# Interface replacements in an antibody Fv against a Vibrio replicative DNA helicase

The target is the Vibrio replicative DNA helicase, possibly a single domain of it: MATETMMKRKRSRLPPHSLEAEVNLLSGLLYNQTAWPELSSQLHRTLFYGQLHREVFDALAALFTFHREVSFQMLSDELRKRDADAQYYQLQELERYQINAASVTRYAEIVIERYQQREAWFAEHEGY

The starting Fv, comprising VH and VL: VH: QVQLVQSGAEVKKPGASVKVSCKASGYTFTRYDINWMRQAPGQGLEWMGWIDPEDGETTYADKFQGRVTFTLDTSISTAYMELSRLRSDDTAVYYCARIGGQEGGDAFAYWGQGTLVTVSS VL: DVVMTQSPLSLPVTLGQPASISCRSSQSLLDSNENTQLHWYLQKPGQSPQLLIYLKSFRFSGVPDRFSGSGSGTDFTLKISRVEAEDVGVYYCMQNVDDPSTFGQGTKLEIK

Predicted structure:
Amino acid sequence: MATETMMKRKRSRLPPHSLEAEVNLLSGLLYNQTAWPELSSQLHRTLFYGQLHREVFDALAALFTFHREVSFQMLSDELRKRDADAQYYQLQELERYQINAASVTRYAEIVIERYQQREAWFAEHEGY
Amino acid sequence: QVQLVQSGAEVKKPGASVKVSCKASGYTFTRYDINWMRQAPGQGLEWMGWIDPEDGETTYADKFQGRVTFTLDTSISTAYMELSRLRSDDTAVYYCARIGGQEGGDAFAYWGQGTLVTVSS
Amino acid sequence: DVVMTQSPLSLPVTLGQPASISCRSSQSLLDSNENTQLHWYLQKPGQSPQLLIYLKSFRFSGVPDRFSGSGSGTDFTLKISRVEAEDVGVYYCMQNVDDPSTFGQGTKLEIK
Repeated sequence: MATETMMKRKRSRLPPHSLEAEVNLLSGLLYNQTAWPELSSQLHRTLFYGQLHREVFDALAALFTFHREVSFQMLSDELRKRDADAQYYQLQELERYQINAASVTRYAEIVIERYQQREAWFAEHEGY
Repeated sequence: QVQLVQSGAEVKKPGASVKVSCKASGYTFTRYDINWMRQAPGQGLEWMGWIDPEDGETTYADKFQGRVTFTLDTSISTAYMELSRLRSDDTAVYYCARIGGQEGGDAFAYWGQGTLVTVSS
Repeated sequence: DVVMTQSPLSLPVTLGQPASISCRSSQSLLDSNENTQLHWYLQKPGQSPQLLIYLKSFRFSGVPDRFSGSGSGTDFTLKISRVEAEDVGVYYCMQNVDDPSTFGQGTKLEIK
């Protein structure tokens, strides 16, 4: 097996994460909301590496506590209360990544796996 | 809030060396690599390498191996790029940059203002 | 080295019209975390490059939503839905899945 230096591939210098899986999971929860009761006990904000993704998750979790259905507008309004300009501006990424219900569980598995890898990474790296 | 501030423009003769500084602020300096790029007048961007402030590990693009040295002064959150045996085709704007992290990922999200190095006889 | 090939190299556009810039890589840009290490920068006249799109399709903070990135395999596209005067400059795609990090040749966008 060639070493990473012999392969000349640049290793990411960041802890393990998949931003694509994170945005697809969040989009999946918003657009296939029956997944929330099935997955919510496995999910928490620290599973997400992306800063915006953590805020979106918190907002969705709060909204699902009191509403059967959560609209994009409700999510947008909730996020505006939190530092509206930057977060609102980037929220439209969820609309670009709309996915079907069958994929939501798969993305949750990826996000959880990267979190577990990231926790192991933190245990090996001082100061992170 | 993250800011990279570079040293000023330099005029050098062929055969000399130049040392460009890059002072970082707004984040924990040892947490992210500093990458160096250059851009000759009217040309595209060219990556020169990176230095890891955590342990001082460096990688240099093959083109610059043997002529470029990256160093640090962590006490003042500053990275340095020194290029030796200068030639006229080393005339370029030199940039330092940091990756984005939680926003920006591995992309170069934060750039210094650039340092023009002119090499002429 | 991964070769990044942009087209077109010169892109005159009428103000308010869409623009599209293509970038092709000589190999896959997928990293071990399944992130696509393809990024887009704009260099406005006299300025440092600024990040527009990272990891193929994520807009960086402060970038207007008229900018979008997409792609698959080795073919990637930056789109501007309505070009504004402030969009003038040179656009670069860049990969850093593999050292050395490499940039495309640049696409100069100008208002005609």

Binder residues carry a VH or VL prefix, and unprefixed residues belong to the target. Numbering is sequential along each chain and follows no antibody scheme.

The site combines a basic loop around Lys10 and Arg13 with a neighbouring helical surface. In the starting design, VH meets Ser12, Arg13 and Leu14 in that loop and Tyr49 in another. VL covers the hydrophobic Leu19 and Val23 and reaches Glu93, Tyr97 and Arg114.

All structures and outcomes here are a structural model's predictions, plausible but untested by experiment. Each mutant is compared with the parent, the best design up to that point.

## VL Val97→Glu

With VL Val97→Glu, predicted binding is essentially unchanged, and the parent stays. The CDR-L3 valine only grazes Arg9 and Lys10, and glutamate is similarly peripheral to Lys8 and Lys10. It forms no salt bridge, which suggests that an acid gains little just by being near this basic loop.

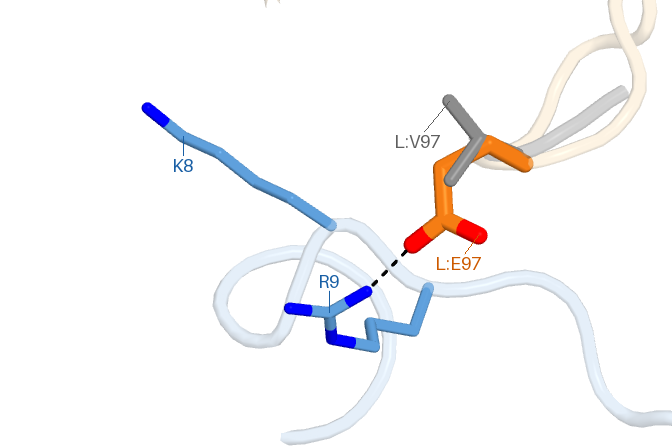
VL Val97→Glu beside Lys8 and Arg9, with the old side chain gray, the new one orange and target residues blue. Here and below, any dashes link polar atoms that lie close in one sampled model; a bond that most other predictions lack is treated as absent in the text.

## VH Glu57→Met / VH Gln102→Ser / VL Glu34→Tyr

This mutant is expected to be a stronger binder and becomes the parent. In CDR-L1, VL Glu34 forms a salt bridge with Arg114. The tyrosine instead lies against Glu20, Ala21, Tyr107 and Ile110, while its backbone hydrogen-bonds to Ser18.

VH Met57 loses the glutamate's faint contact with Arg13. VH Ser102 still touches Tyr49 but lacks glutamine's hydrogen bond to that residue's backbone, and the VH Asp33 salt bridge to Arg13 also disappears. An aromatic ring covering a partly hydrophobic patch is the likeliest source of the gain, although this mutant does not isolate it.

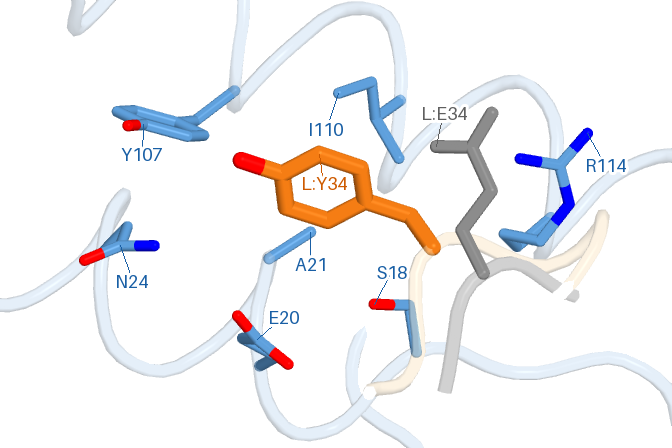
VL Glu34→Tyr among Ser18, Glu20, Ala21, Tyr107, Ile110 and Arg114.

## VL Tyr34→Gly

Predicted affinity is lower with VL Tyr34→Gly, so tyrosine stays. Glycine gives up the ring's packing and the backbone bond to Ser18, leaving only a marginal contact with Glu20. Neighbouring VL Asn33 and VL Asn35 also lose contacts with Ser18. The tyrosine therefore seems both to cover the patch and to steady its own loop.

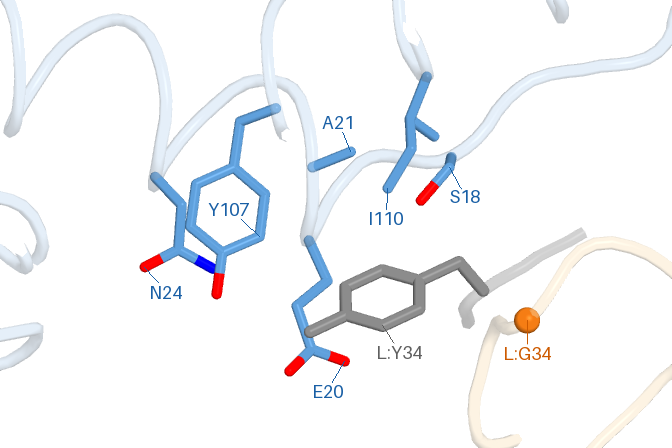
VL Tyr34→Gly with Ser18, Glu20, Ala21, Tyr107 and Ile110.

## VH Asp106→Asn / VL Tyr34→Ser

This pair is predicted to impair binding and is not kept. VH Asn106 preserves the aspartate's hydrogen bond to Ser12. VL Ser34 keeps the backbone bond to Ser18 but none of the tyrosine's packing. The missing ring is the probable cause, though removing the VH charge may contribute.

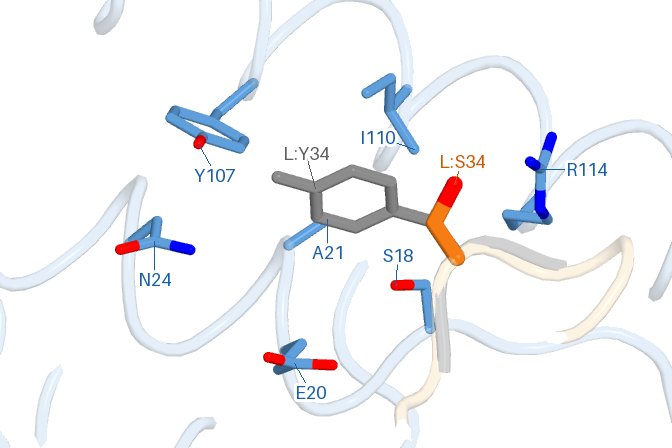
VL Tyr34→Ser near Ser18, Glu20, Ala21, Tyr107 and Ile110.

## VH Trp50→Asp / VL Asn33→Thr

Predicted binding is reduced by these replacements, and the parent stands. VH Asp50 forms a salt bridge with Lys10, which the tryptophan only brushes. VL Thr33 exchanges the asparagine's backbone bond to Ser18 and packing against Arg114 for a backbone bond to Arg114.

The Fv shifts on the target, and CDR-L3 gains contacts with Lys10. These additions apparently fail to offset the rearrangement, but neither replacement can be singled out.

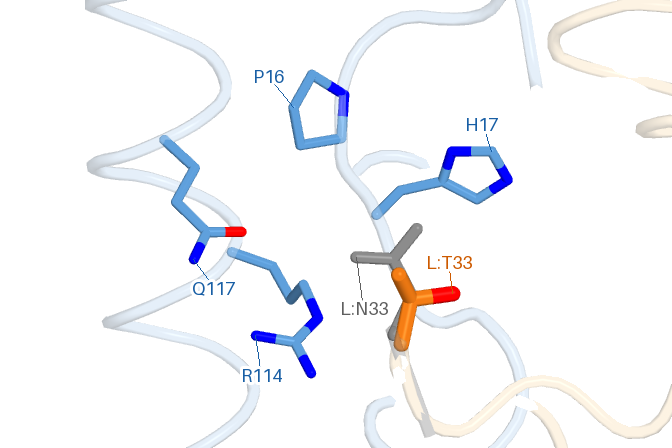
VL Asn33→Thr beside Pro16, His17, Arg114 and Gln117.

## VH Asp106→Glu / VL Tyr34→Glu

The double-glutamate mutant is expected to be a weaker binder and is set aside. The longer VH Glu106 rests against Arg13 and Leu14 instead of hydrogen-bonding to Ser12. VL Glu34 only skims the surface that tyrosine covers, and the backbone bond from VL Thr36 to Glu20 is lost. Either replacement could be responsible, though the result again fits a need for the ring.

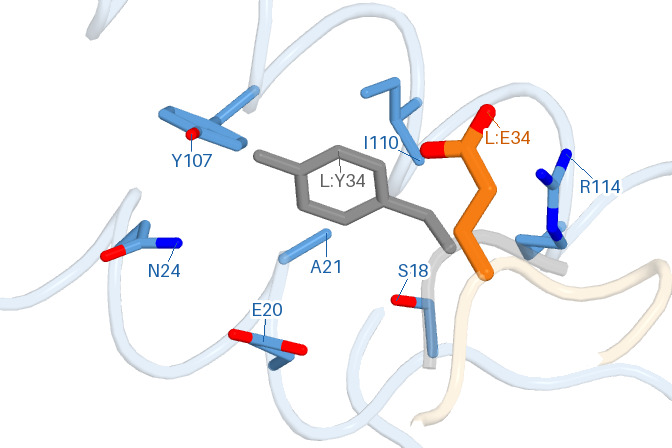
VL Tyr34→Glu with Ser18, Glu20, Tyr107, Ile110 and Arg114.

## VL Tyr34→Asp

VL Tyr34→Asp is predicted to impair binding, and the parent is retained. Aspartate makes a salt bridge with Arg114, but the ring's packing, the backbone bond to Ser18 and the VL Thr36 bond to Glu20 all go. Because this replacement comes alone, it suggests directly that covering the patch is worth more than pairing with the charge beside it.

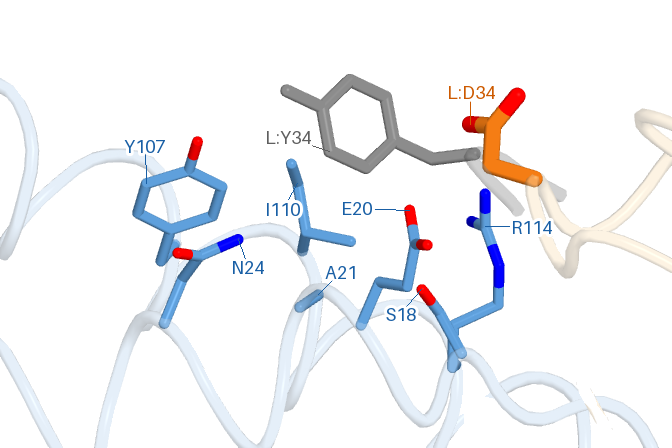
VL Tyr34→Asp among Ser18, Glu20, Tyr107, Ile110 and Arg114.

## VL Phe58→Leu

Predicted affinity is higher with VL Phe58→Leu, which is carried forward. The CDR-L2 phenylalanine touches Leu19, Glu20, Val23 and His53, whereas leucine contacts only the aliphatic Leu19 and Val23. Elsewhere, VL Asn33 gains a hydrogen bond to Arg114, and VL Tyr34 loses its packing against Glu20. The smaller side chain may fit the hydrophobic spot without crowding its polar rim.

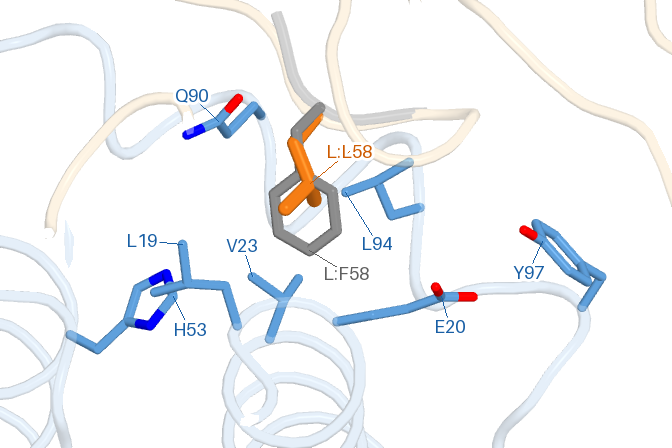
VL Phe58→Leu facing Leu19, Glu20, Val23 and His53.

## VH Ser102→Thr / VL Asn35→Glu / VL Leu58→Phe

This combination is expected to be a far weaker binder and is dropped. VL Asn35 hydrogen-bonds to Ser18 and to the backbone of His17 and Leu19. Glutamate bonds to the backbone of Leu19 and Glu20 instead, bringing an acid alongside an acid. VH Thr102 keeps the Tyr49 contact and adds a backbone bond with Gln51, while VL Phe58 again reaches Glu20 and His53.

The binder moves, and VL Asn33 and VL Tyr34 lose their bonds to Ser18. Disruption of CDR-L1 probably compounds the cost of restoring phenylalanine, but each replacement's share is unknown.

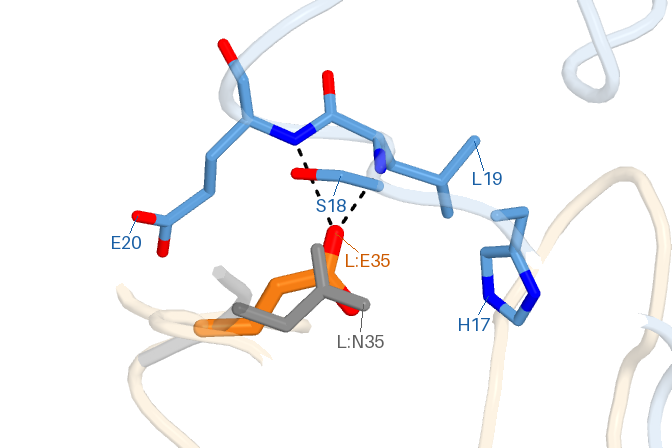
VL Asn35→Glu alongside His17, Ser18, Leu19 and Glu20.

## VH Asp106→Tyr

VH Asp106→Tyr leaves predicted binding about the same, so aspartate remains. This CDR-H3 position trades its hydrogen bond to Ser12 for packing against Ser12, Leu14 and His17, and VH Asp33 picks up a bond to Ser12. The polar and aromatic arrangements appear roughly equivalent.

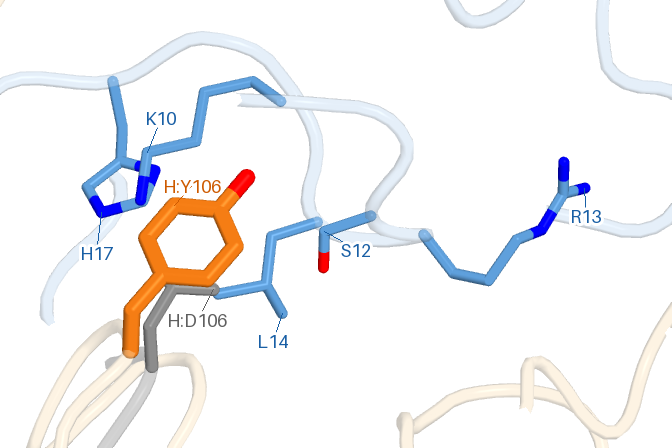
VH Asp106→Tyr near Ser12, Arg13, Leu14 and His17.

## VH Arg31→Glu / VH Gly101→Glu / VL Asn35→Asp

Together these replacements lower predicted affinity, and none is kept. VH Arg31 contacts Gly127 and Tyr128, whereas VH Glu31 bonds through its backbone to Arg13. VH Glu101 packs against Leu14 and Tyr49, which glycine hardly reaches, and hydrogen-bonds to Tyr49. VL Asp35 loses the bond to the His17 backbone and puts a negative charge close to Glu20.

The Fv repositions, gaining salt bridges to Arg13 but losing the VL Tyr34 bond to Ser18. Repulsion and the loss of asparagine's hydrogen-bond donor offer a plausible explanation, although the VH replacements may also matter.

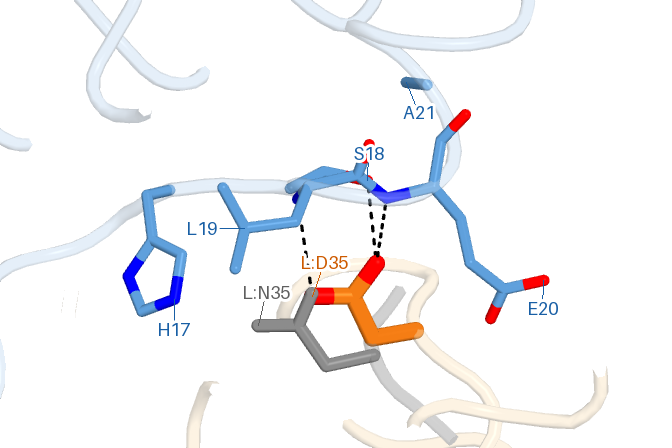
VL Asn35→Asp beside His17, Ser18, Leu19, Glu20 and Ala21.

## VH Gly104→Glu / VL Ser57→Asn

This pair is predicted to improve binding and gives the new parent. Neither outgoing residue holds a stable target contact in the preceding parent. VL Asn57 lies against Tyr97 and hydrogen-bonds to it, while VH Glu104 only grazes Leu19.

Nearby, VL Tyr54 gains a hydrogen bond to Gln90 and VL Arg59 gains packing against Glu93, although CDR-H1 loses contacts with Leu14 and Tyr128. The longer reach of the amide seems the likelier cause, but the replacements are not tested separately.

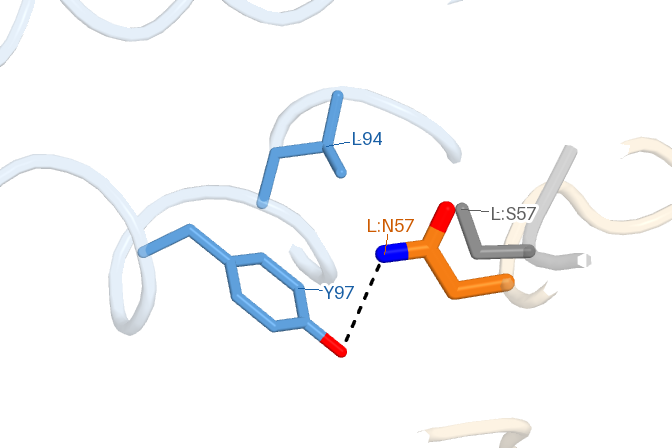
VL Ser57→Asn with Leu94 and Tyr97.

## VL Tyr54→Phe / VL Asp99→Gly / VL Ser101→Thr

Predicted affinity is about level for this mutant, and the parent is kept. Lacking a hydroxyl, framework residue VL Phe54 loses the bond to Gln90. VL Gly99 replaces the aspartate's salt bridge and packing at Arg11 with a backbone hydrogen bond, and VL Thr101 bonds to Arg11 as serine does. The lost interactions appear dispensable, unless opposing effects cancel.

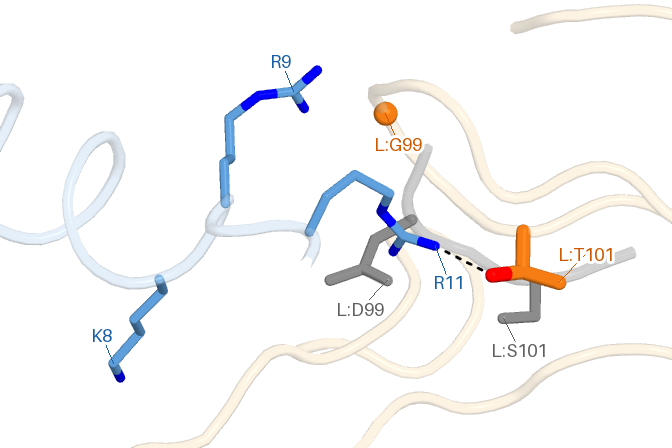
VL Asp99→Gly / VL Ser101→Thr near Lys8, Arg9 and Arg11.

## VH Thr58→Lys / VL Asn57→Trp / VL Asn96→Tyr

With these replacements predicted binding is reduced, so they are not adopted. VL Trp57 gives up the asparagine's contacts with Tyr97 and leans on Val23 and Leu94. VL Tyr96 loses a backbone bond to Arg11, and neither VH Thr58 nor VH Lys58 engages the target consistently. The new hydrophobic packing seemingly does not repay the lost polar contacts, though the cost cannot be assigned to one position.

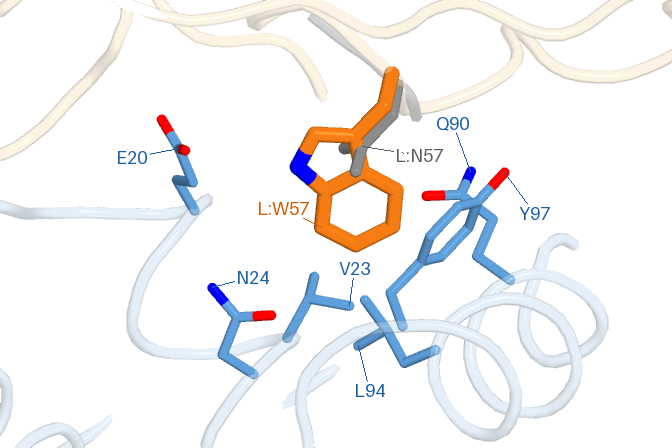
VL Asn57→Trp among Val23, Leu94 and Tyr97.

## The resulting design

The best design carries VH Glu57→Met / VH Gln102→Ser / VH Gly104→Glu / VL Glu34→Tyr / VL Ser57→Asn / VL Phe58→Leu. It is expected to be a far stronger binder than the starting Fv, and its interface is modelled with confidence.

Its sequence: VH: QVQLVQSGAEVKKPGASVKVSCKASGYTFTRYDINWMRQAPGQGLEWMGWIDPEDGMTTYADKFQGRVTFTLDTSISTAYMELSRLRSDDTAVYYCARIGGSEEGDAFAYWGQGTLVTVSS VL: DVVMTQSPLSLPVTLGQPASISCRSSQSLLDSNYNTQLHWYLQKPGQSPQLLIYLKNLRFSGVPDRFSGSGSGTDFTLKISRVEAEDVGVYYCMQNVDDPSTFGQGTKLEIK

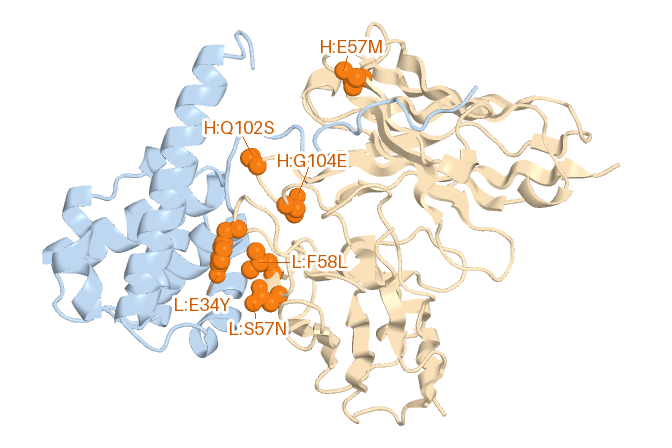
The whole final complex, with the target pale blue, the binder pale orange and side chains that differ from the start as orange spheres.

## What this target wants from a binder

The predictions favor a CDR-L1 seated closely along His17 to Ala21. The clearest preference is for VL Tyr34, whose ring covers Ala21, Tyr107 and Ile110. Beside it, the neutral amide of VL Asn35 suits the target's backbone, though that evidence comes from combined replacements. In the final model, VL Thr36 hydrogen-bonds to Glu20 and VL Lys56 pairs with its charge.

In CDR-L2, the predictions favor aliphatic VL Leu58 over phenylalanine near Val23 and, less certainly, polar VL Asn57 against Tyr97. VL Arg59 pairs with Glu93.

At the basic loop, VH Asp52 and VH Asp55 form salt bridges with Arg13, VH Trp50 and VH Met57 pack against it, and VH Ile99 meets Leu14. VH position 106 accepts aspartate or tyrosine, and VL positions 97, 99 and 101 tolerate the replacements tried.

The predictions argue against small or acidic residues at VL position 34 and, more tentatively, against acids at VL position 35 or a bulky ring at VL position 57. They also discourage gaining salt bridges at the expense of CDR-L1: every mutant that shifts the Fv adds such pairing, yet loses bonding to Ser18 and has lower predicted affinity.